Side-chain replacements in a minibinder against a bacterial DUF3168 domain-containing protein

The target is a bacterial DUF3168 domain-containing protein.

Target sequence: MKEPNQAIYDELFKTSLALKFDTYPYLPPDVSYPFVYFGEQFGNPLEVKSNVLAGKSRLSIHLYDEHDDRRALTDMSQKLVNEAKKLRQADIYSVGYVSSSTRTLLDNSSAQTLWHIVIEIEFEYLGGC

Starting binder sequence: HHHHLSEKELKKLIKEAKEAGIDLNYAEFLAQELGSSAKKEIKKILKKALKIVNKVKKKAKGVKKEKLKRALRHADKRADSVKKVIKAMPDN

The predicted pose of the binder on its target:
Amino acid sequence: MKEPNQAIYDELFKTSLALKFDTYPYLPPDVSYPFVYFGEQFGNPLEVKSNVLAGKSRLSIHLYDEHDDRRALTDMSQKLVNEAKKLRQADIYSVGYVSSSTRTLLDNSSAQTLWHIVIEIEFEYLGGC
Amino acid sequence: HHHHLSEKELKKLIKEAKEAGIDLNYAEFLAQELGSSAKKEIKKILKKALKIVNKVKKKAKGVKKEKLKRALRHADKRADSVKKVIKAMPDN
Repeated sequence: MKEPNQAIYDELFKTSLALKFDTYPYLPPDVSYPFVYFGEQFGNPLEVKSNVLAGKSRLSIHLYDEHDDRRALTDMSQKLVNEAKKLRQADIYSVGYVSSSTRTLLDNSSAQTLWHIVIEIEFEYLGGC
Repeated sequence: HHHHLSEKELKKLIKEAKEAGIDLNYAEFLAQELGSSAKKEIKKILKKALKIVNKVKKKAKGVKKEKLKRALRHADKRADSVKKVIKAMPDN
């Protein structure tokens, strides 16, 4: 039995790879563009009767691409959100999409200007027999 | 006759090399999630990915394109990581 936040993380990570996105669990030092980085995750468990694990999980996903590929990167972000909306199960947990937000930023912090998209996705989960 | 890789053909080779690297990332993820029980599937993914990488290298012999070189280098690094993971797994 996975921890519920880890269960949701793993399903989305697998989904990103299945979409053929170059996906990493931390910011990689040497990659080709575009790539996807799964960032911070916040769990907010709900106190319910014993033997039931319920709560909310919020996951931050980061996408990076070169400055001339904005449309391709926004298409990737839309595909990830669309798949997140379809997620119904992770390990033993029933999962429901709650909301998402996206920000598109121009990142000049490296030697190369990059497009950077941050997606925040919130899920609710319920598990246990 | 004069022949160079067309732009379309080069894009296809870069895509294939990138996807091989991504499939190797998936194999490494399976090792973390399932451990030694996934050893057979991880070996299968590695074999297929290496076939693709070798095919791309042959077709791109002498090609001086940074995006292709980067994609191939990345795939090679991922393949080496998967090989190390397999080597560390018990035989189950």

All structures and changes in binding reported here are predictions, not measurements.

Introduced into the starting binder, Y26W is a predicted setback for binding. Y26, in the binder's first helix, rests against target L17. The mutant cannot be placed reliably on the target, so its contacts are unknown, but the larger indole may be too bulky here.

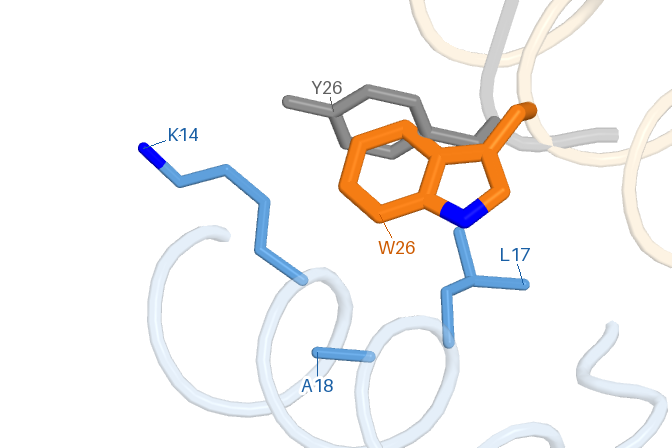
Y26W near target K14, L17 and A18, with the old side chain gray, the new one orange and target residues blue. Dashes in these pictures mark polar contacts in a single prediction; the text goes by what most predictions agree on, which may be fewer bonds.

Y26F with E33L leaves the predicted hold much looser than that of the parent, the best design so far. Binder E33, also in the first helix, forms salt bridges with target K2 and K14 while lying near the acidic D10 and E11. Leucine cannot pair with these lysines, and phenylalanine lacks the Y26 hydroxyl. With no dependable model of the complex, the cause remains open.

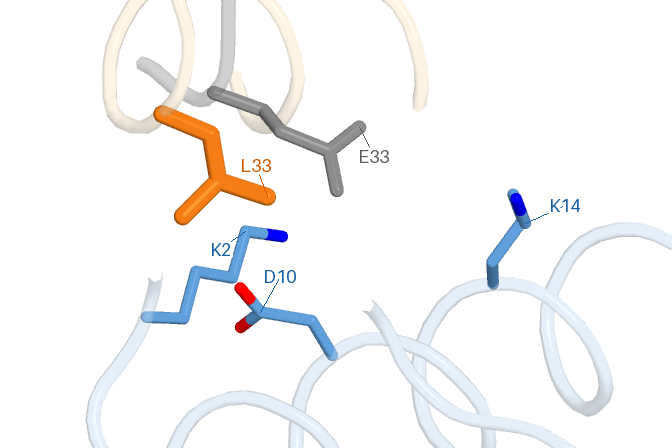
E33L near target K2, D10 and K14.

For E19S with D23T, both in the first helix, predicted affinity falls sharply. In the parent, E19 grazes target K20 and D23 forms a salt bridge with it. The mutant's binding mode is uncertain, although removing both negative charges beside this lysine plausibly contributes.

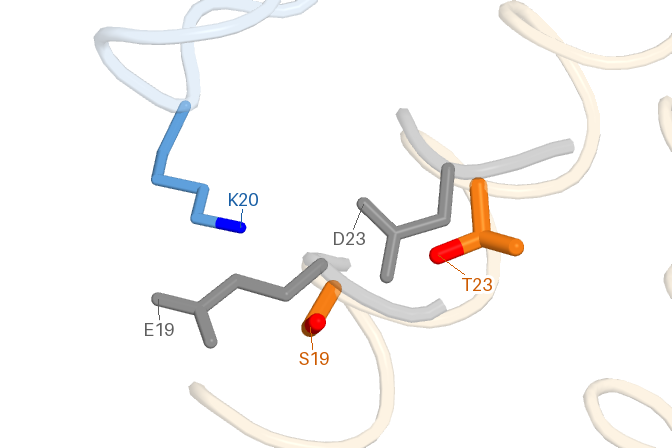
D23T and E19S near target K20.

I22W is a large setback for predicted binding. Binder I22 sits against target L17, at the end of a helix, and K20, F21 and D22 in the following loop. The mutant has no well-defined placement, and tryptophan probably exceeds the space available.

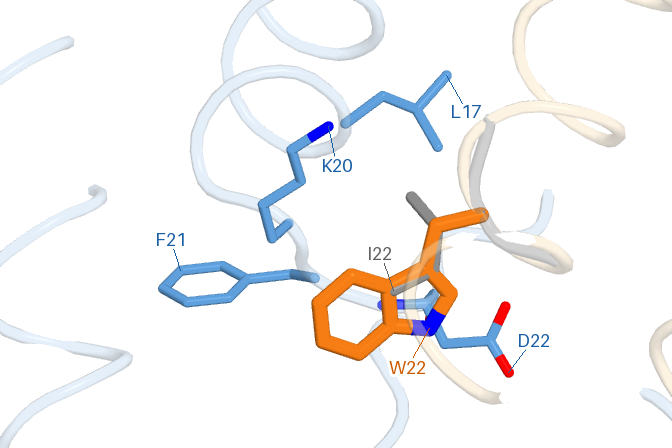
I22W, overlaid on the parent's pose, with target L17, K20, F21 and D22.

I22M leaves the modelled hold far looser than the parent's, again without a reliable complex. Methionine is hydrophobic and close to isoleucine in volume, but longer and unbranched. The site therefore appears to select for shape as well as hydrophobicity.

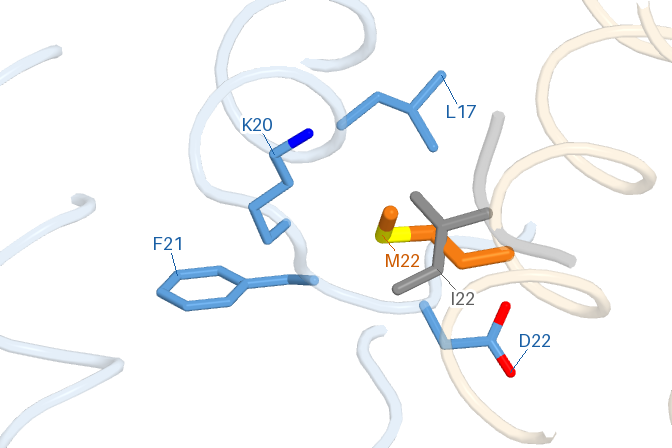
I22M near target L17, K20, F21 and D22.

With F29W and K67E, predicted affinity worsens. Binder F29 lies against D10, F13 and K14 on a target helix, while K67, in the binder's third helix, pairs with target E66. The replacements enlarge the ring and put an acid opposite an acid. Either could be responsible, and the mutant's position on the target is unresolved.

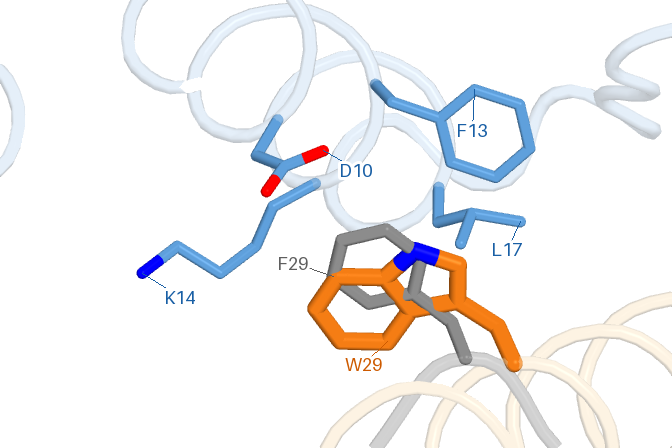
F29W near target D10, F13, K14 and L17.

K77N, in the third helix, is a neutral change for predicted binding. The salt bridge to target D30 becomes a hydrogen bond, while binder N25 gains contact with target Y24 and binder F29 with target L17. The charge at position 77 seems dispensable, but the parent is retained.

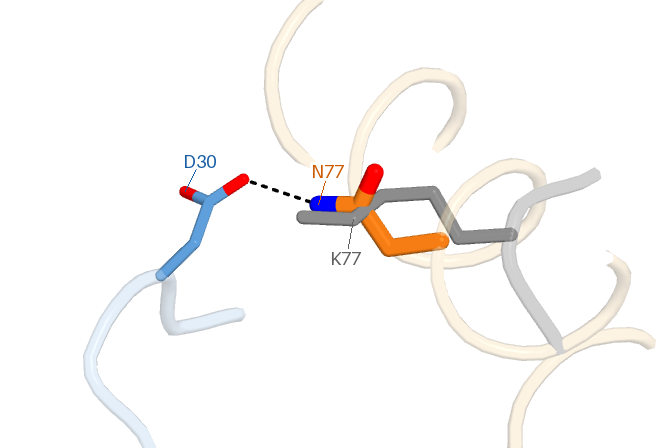
K77N near target D30.

E19Q with E33Q loosens the predicted hold relative to the parent. Both replacements keep the side chain's shape and remove its charge, one beside target K20 and the other beside target K2 and K14. The modelled complex is too uncertain to show which matters.

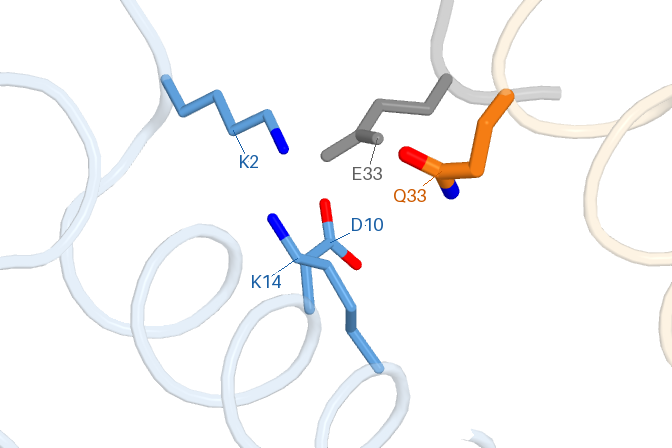
E33Q near target K2, D10 and K14.

For Y26M with K64D, predicted affinity improves. Where Y26 touches only target L17, M26 lies against K14, L17 and A18, suggesting that a flexible chain follows this helical surface better than a ring. Binder N25 exchanges its hydrogen bond to target D22 for one to the T23 backbone and also meets L17. Binder loop position 64 has no persistent target contact in either form, though the two effects are not separated. This mutant becomes the parent.

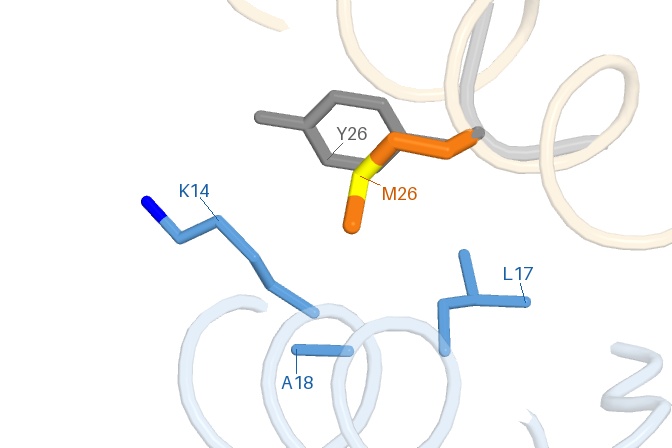
Y26M near target K14, L17 and A18.

Introduced into this parent, K67R makes little difference to predicted binding and is not kept. The salt bridge to target E66 disappears and the arginine only brushes target S32, while binder H74 gains contact with target V31. That salt bridge appears to contribute little.

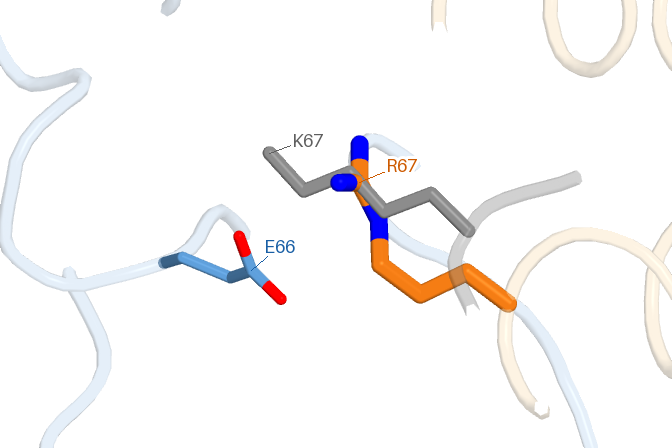
K67R near target E66.

R73K, in the third helix, leaves the predicted hold about as it was. R73 pairs with target D30, whereas the shorter lysine makes no lasting contact, and binder R70 leaves target V31. Binder E33 also moves away from the like-charged target E11, which may offset these losses. The parent is unchanged.

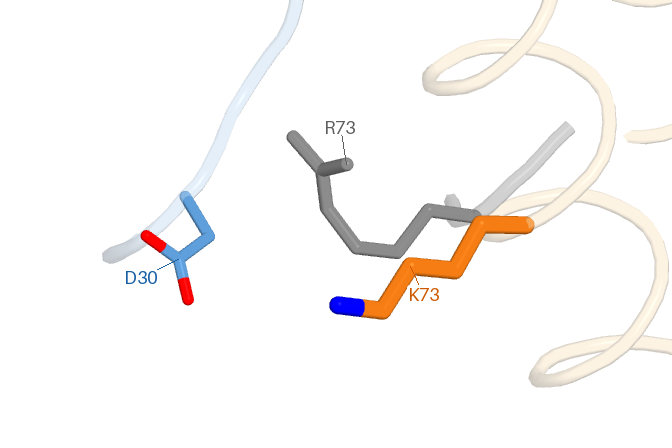
R73K near target D30.

With E19D and F29I, predicted affinity drops steeply. The first shortens the acid beside target K20, and the second removes the ring that covers target D10, F13 and K14. Lost aromatic packing is a plausible cause, but no trustworthy complex is available to confirm it.

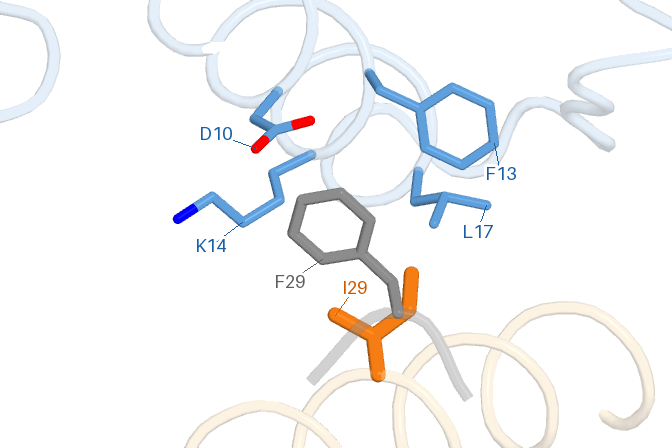
F29I near target D10, F13, K14 and L17.

K18R with I22V is a predicted improvement for binding. In the first helix, K18 hydrogen-bonds to the backbone of target Y33, whereas R18 lies against the adjacent P34. V22 keeps the contacts of I22 with target L17, K20, F21 and D22, consistent with a site suited to compact, beta-branched residues. Neither replacement can be credited alone, and both are carried forward.

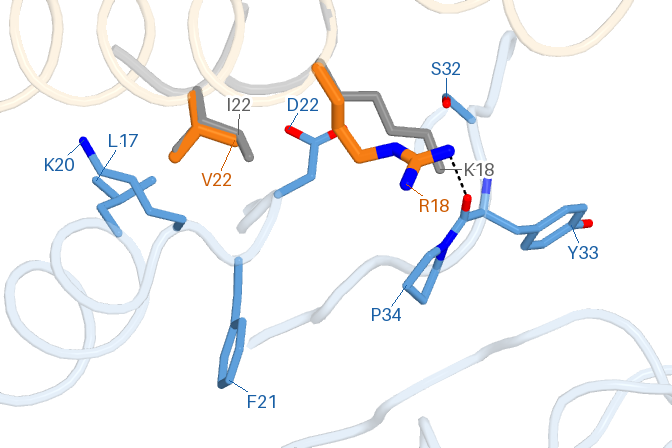
I22V and K18R near target L17, K20, F21, D22, S32, Y33 and P34.

E28M tightens the predicted hold and is adopted into the parent. Neither residue at this first-helix position touches the target consistently, so direct contacts do not explain the gain. In the third helix, H74 shifts its hydrogen bond from target Y24 to the D30 backbone, and R78 gains a salt bridge with target D22 and a hydrogen bond to Y24. The effect may be an indirect one on how the helices sit.

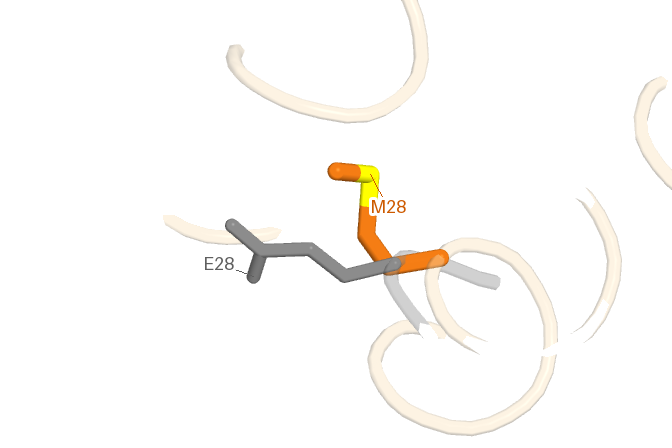
E28M, with no target residue close enough to be drawn.

For F29Y, predicted affinity is much reduced. Tyrosine hydrogen-bonds to the backbone of target D10 and still touches K14, but loses the packing against D10 and F13. Binder R18 also loses a hydrogen bond to the target P34 backbone, while binder N25 gains contact with L17. The added hydroxyl seems to displace the ring at a cost that the new bond does not repay.

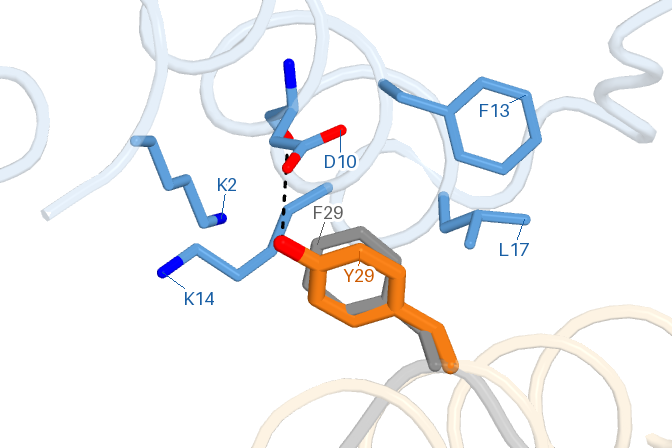
F29Y near target K2, D10, F13, K14 and L17.

E19D with F29V is a setback for modelled binding. D19 only skims target K20, against which E19 now rests, and V29 reaches target F13 and K14 but not D10. New contacts from binder N25 to target L17 and T23, and a salt bridge from binder E33 to K14, apparently fail to compensate for the shorter side chains.

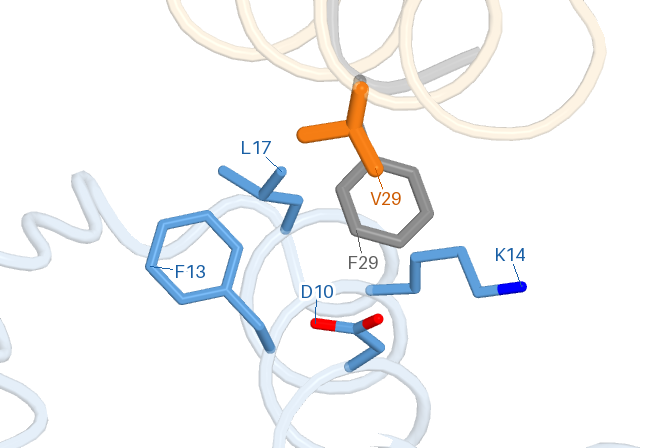
F29V near target D10, F13, K14 and L17.

E19M with R78A leaves the predicted hold far looser than the parent's. M19 still lies against target K20, without the complementary charge, and binder R70 gains contact with target V31. A78 forfeits both the salt bridge to target D22 and the hydrogen bond to Y24. This is the more evident loss, although the pairing prevents a firm attribution.

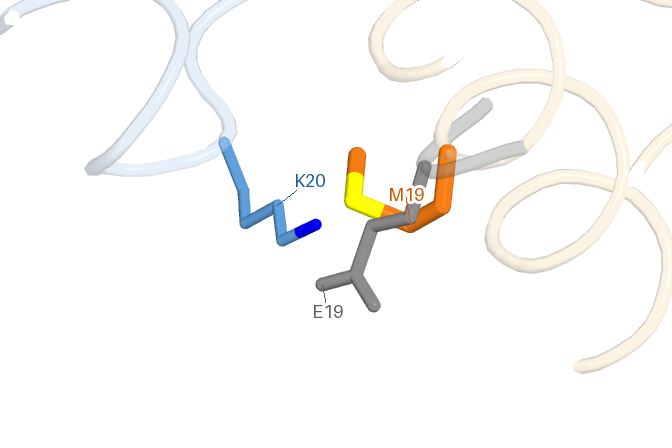
E19M near target K20.

With E33Q alone, predicted affinity improves. In this parent, E33 pairs with target K2 but sits close to the like-charged D10. Q33 hydrogen-bonds to both, presumably relieving repulsion while keeping the link to the lysine. The earlier loss with E19Q and E33Q may therefore reflect E19Q or the different parent. The replacement is kept.

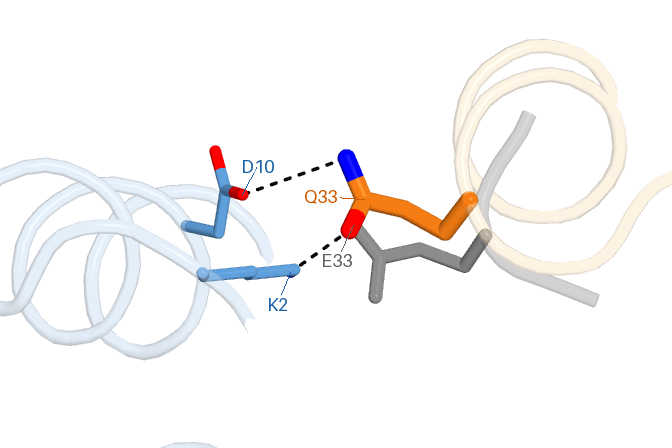
E33Q near target K2 and D10.

This last mutant is the best design overall, carrying K18R, I22V, Y26M, E28M, E33Q and K64D. Its interface is modelled with confidence, and its predicted binding is far better than that of the starting binder.

Final binder sequence: HHHHLSEKELKKLIKEAREAGVDLNMAMFLAQQLGSSAKKEIKKILKKALKIVNKVKKKAKGVDKEKLKRALRHADKRADSVKKVIKAMPDN

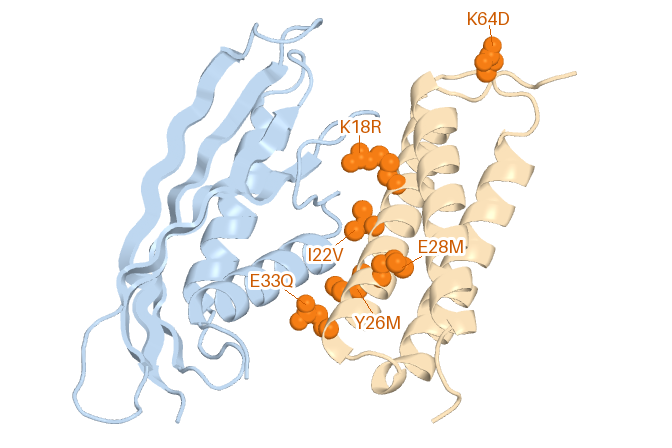
The final complex, with the target pale blue, the binder pale orange and side chains that differ from the start as orange spheres.

The predictions favor a closely fitted hydrophobic face on the binder's first helix. Position 22 suits a compact, beta-branched residue against target L17 and K20 to D22, rather than methionine or tryptophan. Position 26 suits methionine across target K14, L17 and A18, rather than an aromatic ring. Position 29 is best left as phenylalanine over target D10, F13, K14 and L17: tyrosine fares poorly, as do the paired mutants containing tryptophan, isoleucine or valine.

Around this face, the predictions favor a neutral amide at position 33, between target K2 and D10, and accommodate R18 along target S32 to P34. Binder E19 and D23 are best retained beside target K20, since every mutant altering them loses predicted affinity, although none tests either alone. On the third helix, R78 is worth keeping for target D22 and Y24, while R70 and H74 engage target D30 and its neighbors. The individual salt bridges from positions 67, 73 and 77 appear more expendable, and methionine is favored over glutamate at position 28 despite making no steady contact with the target.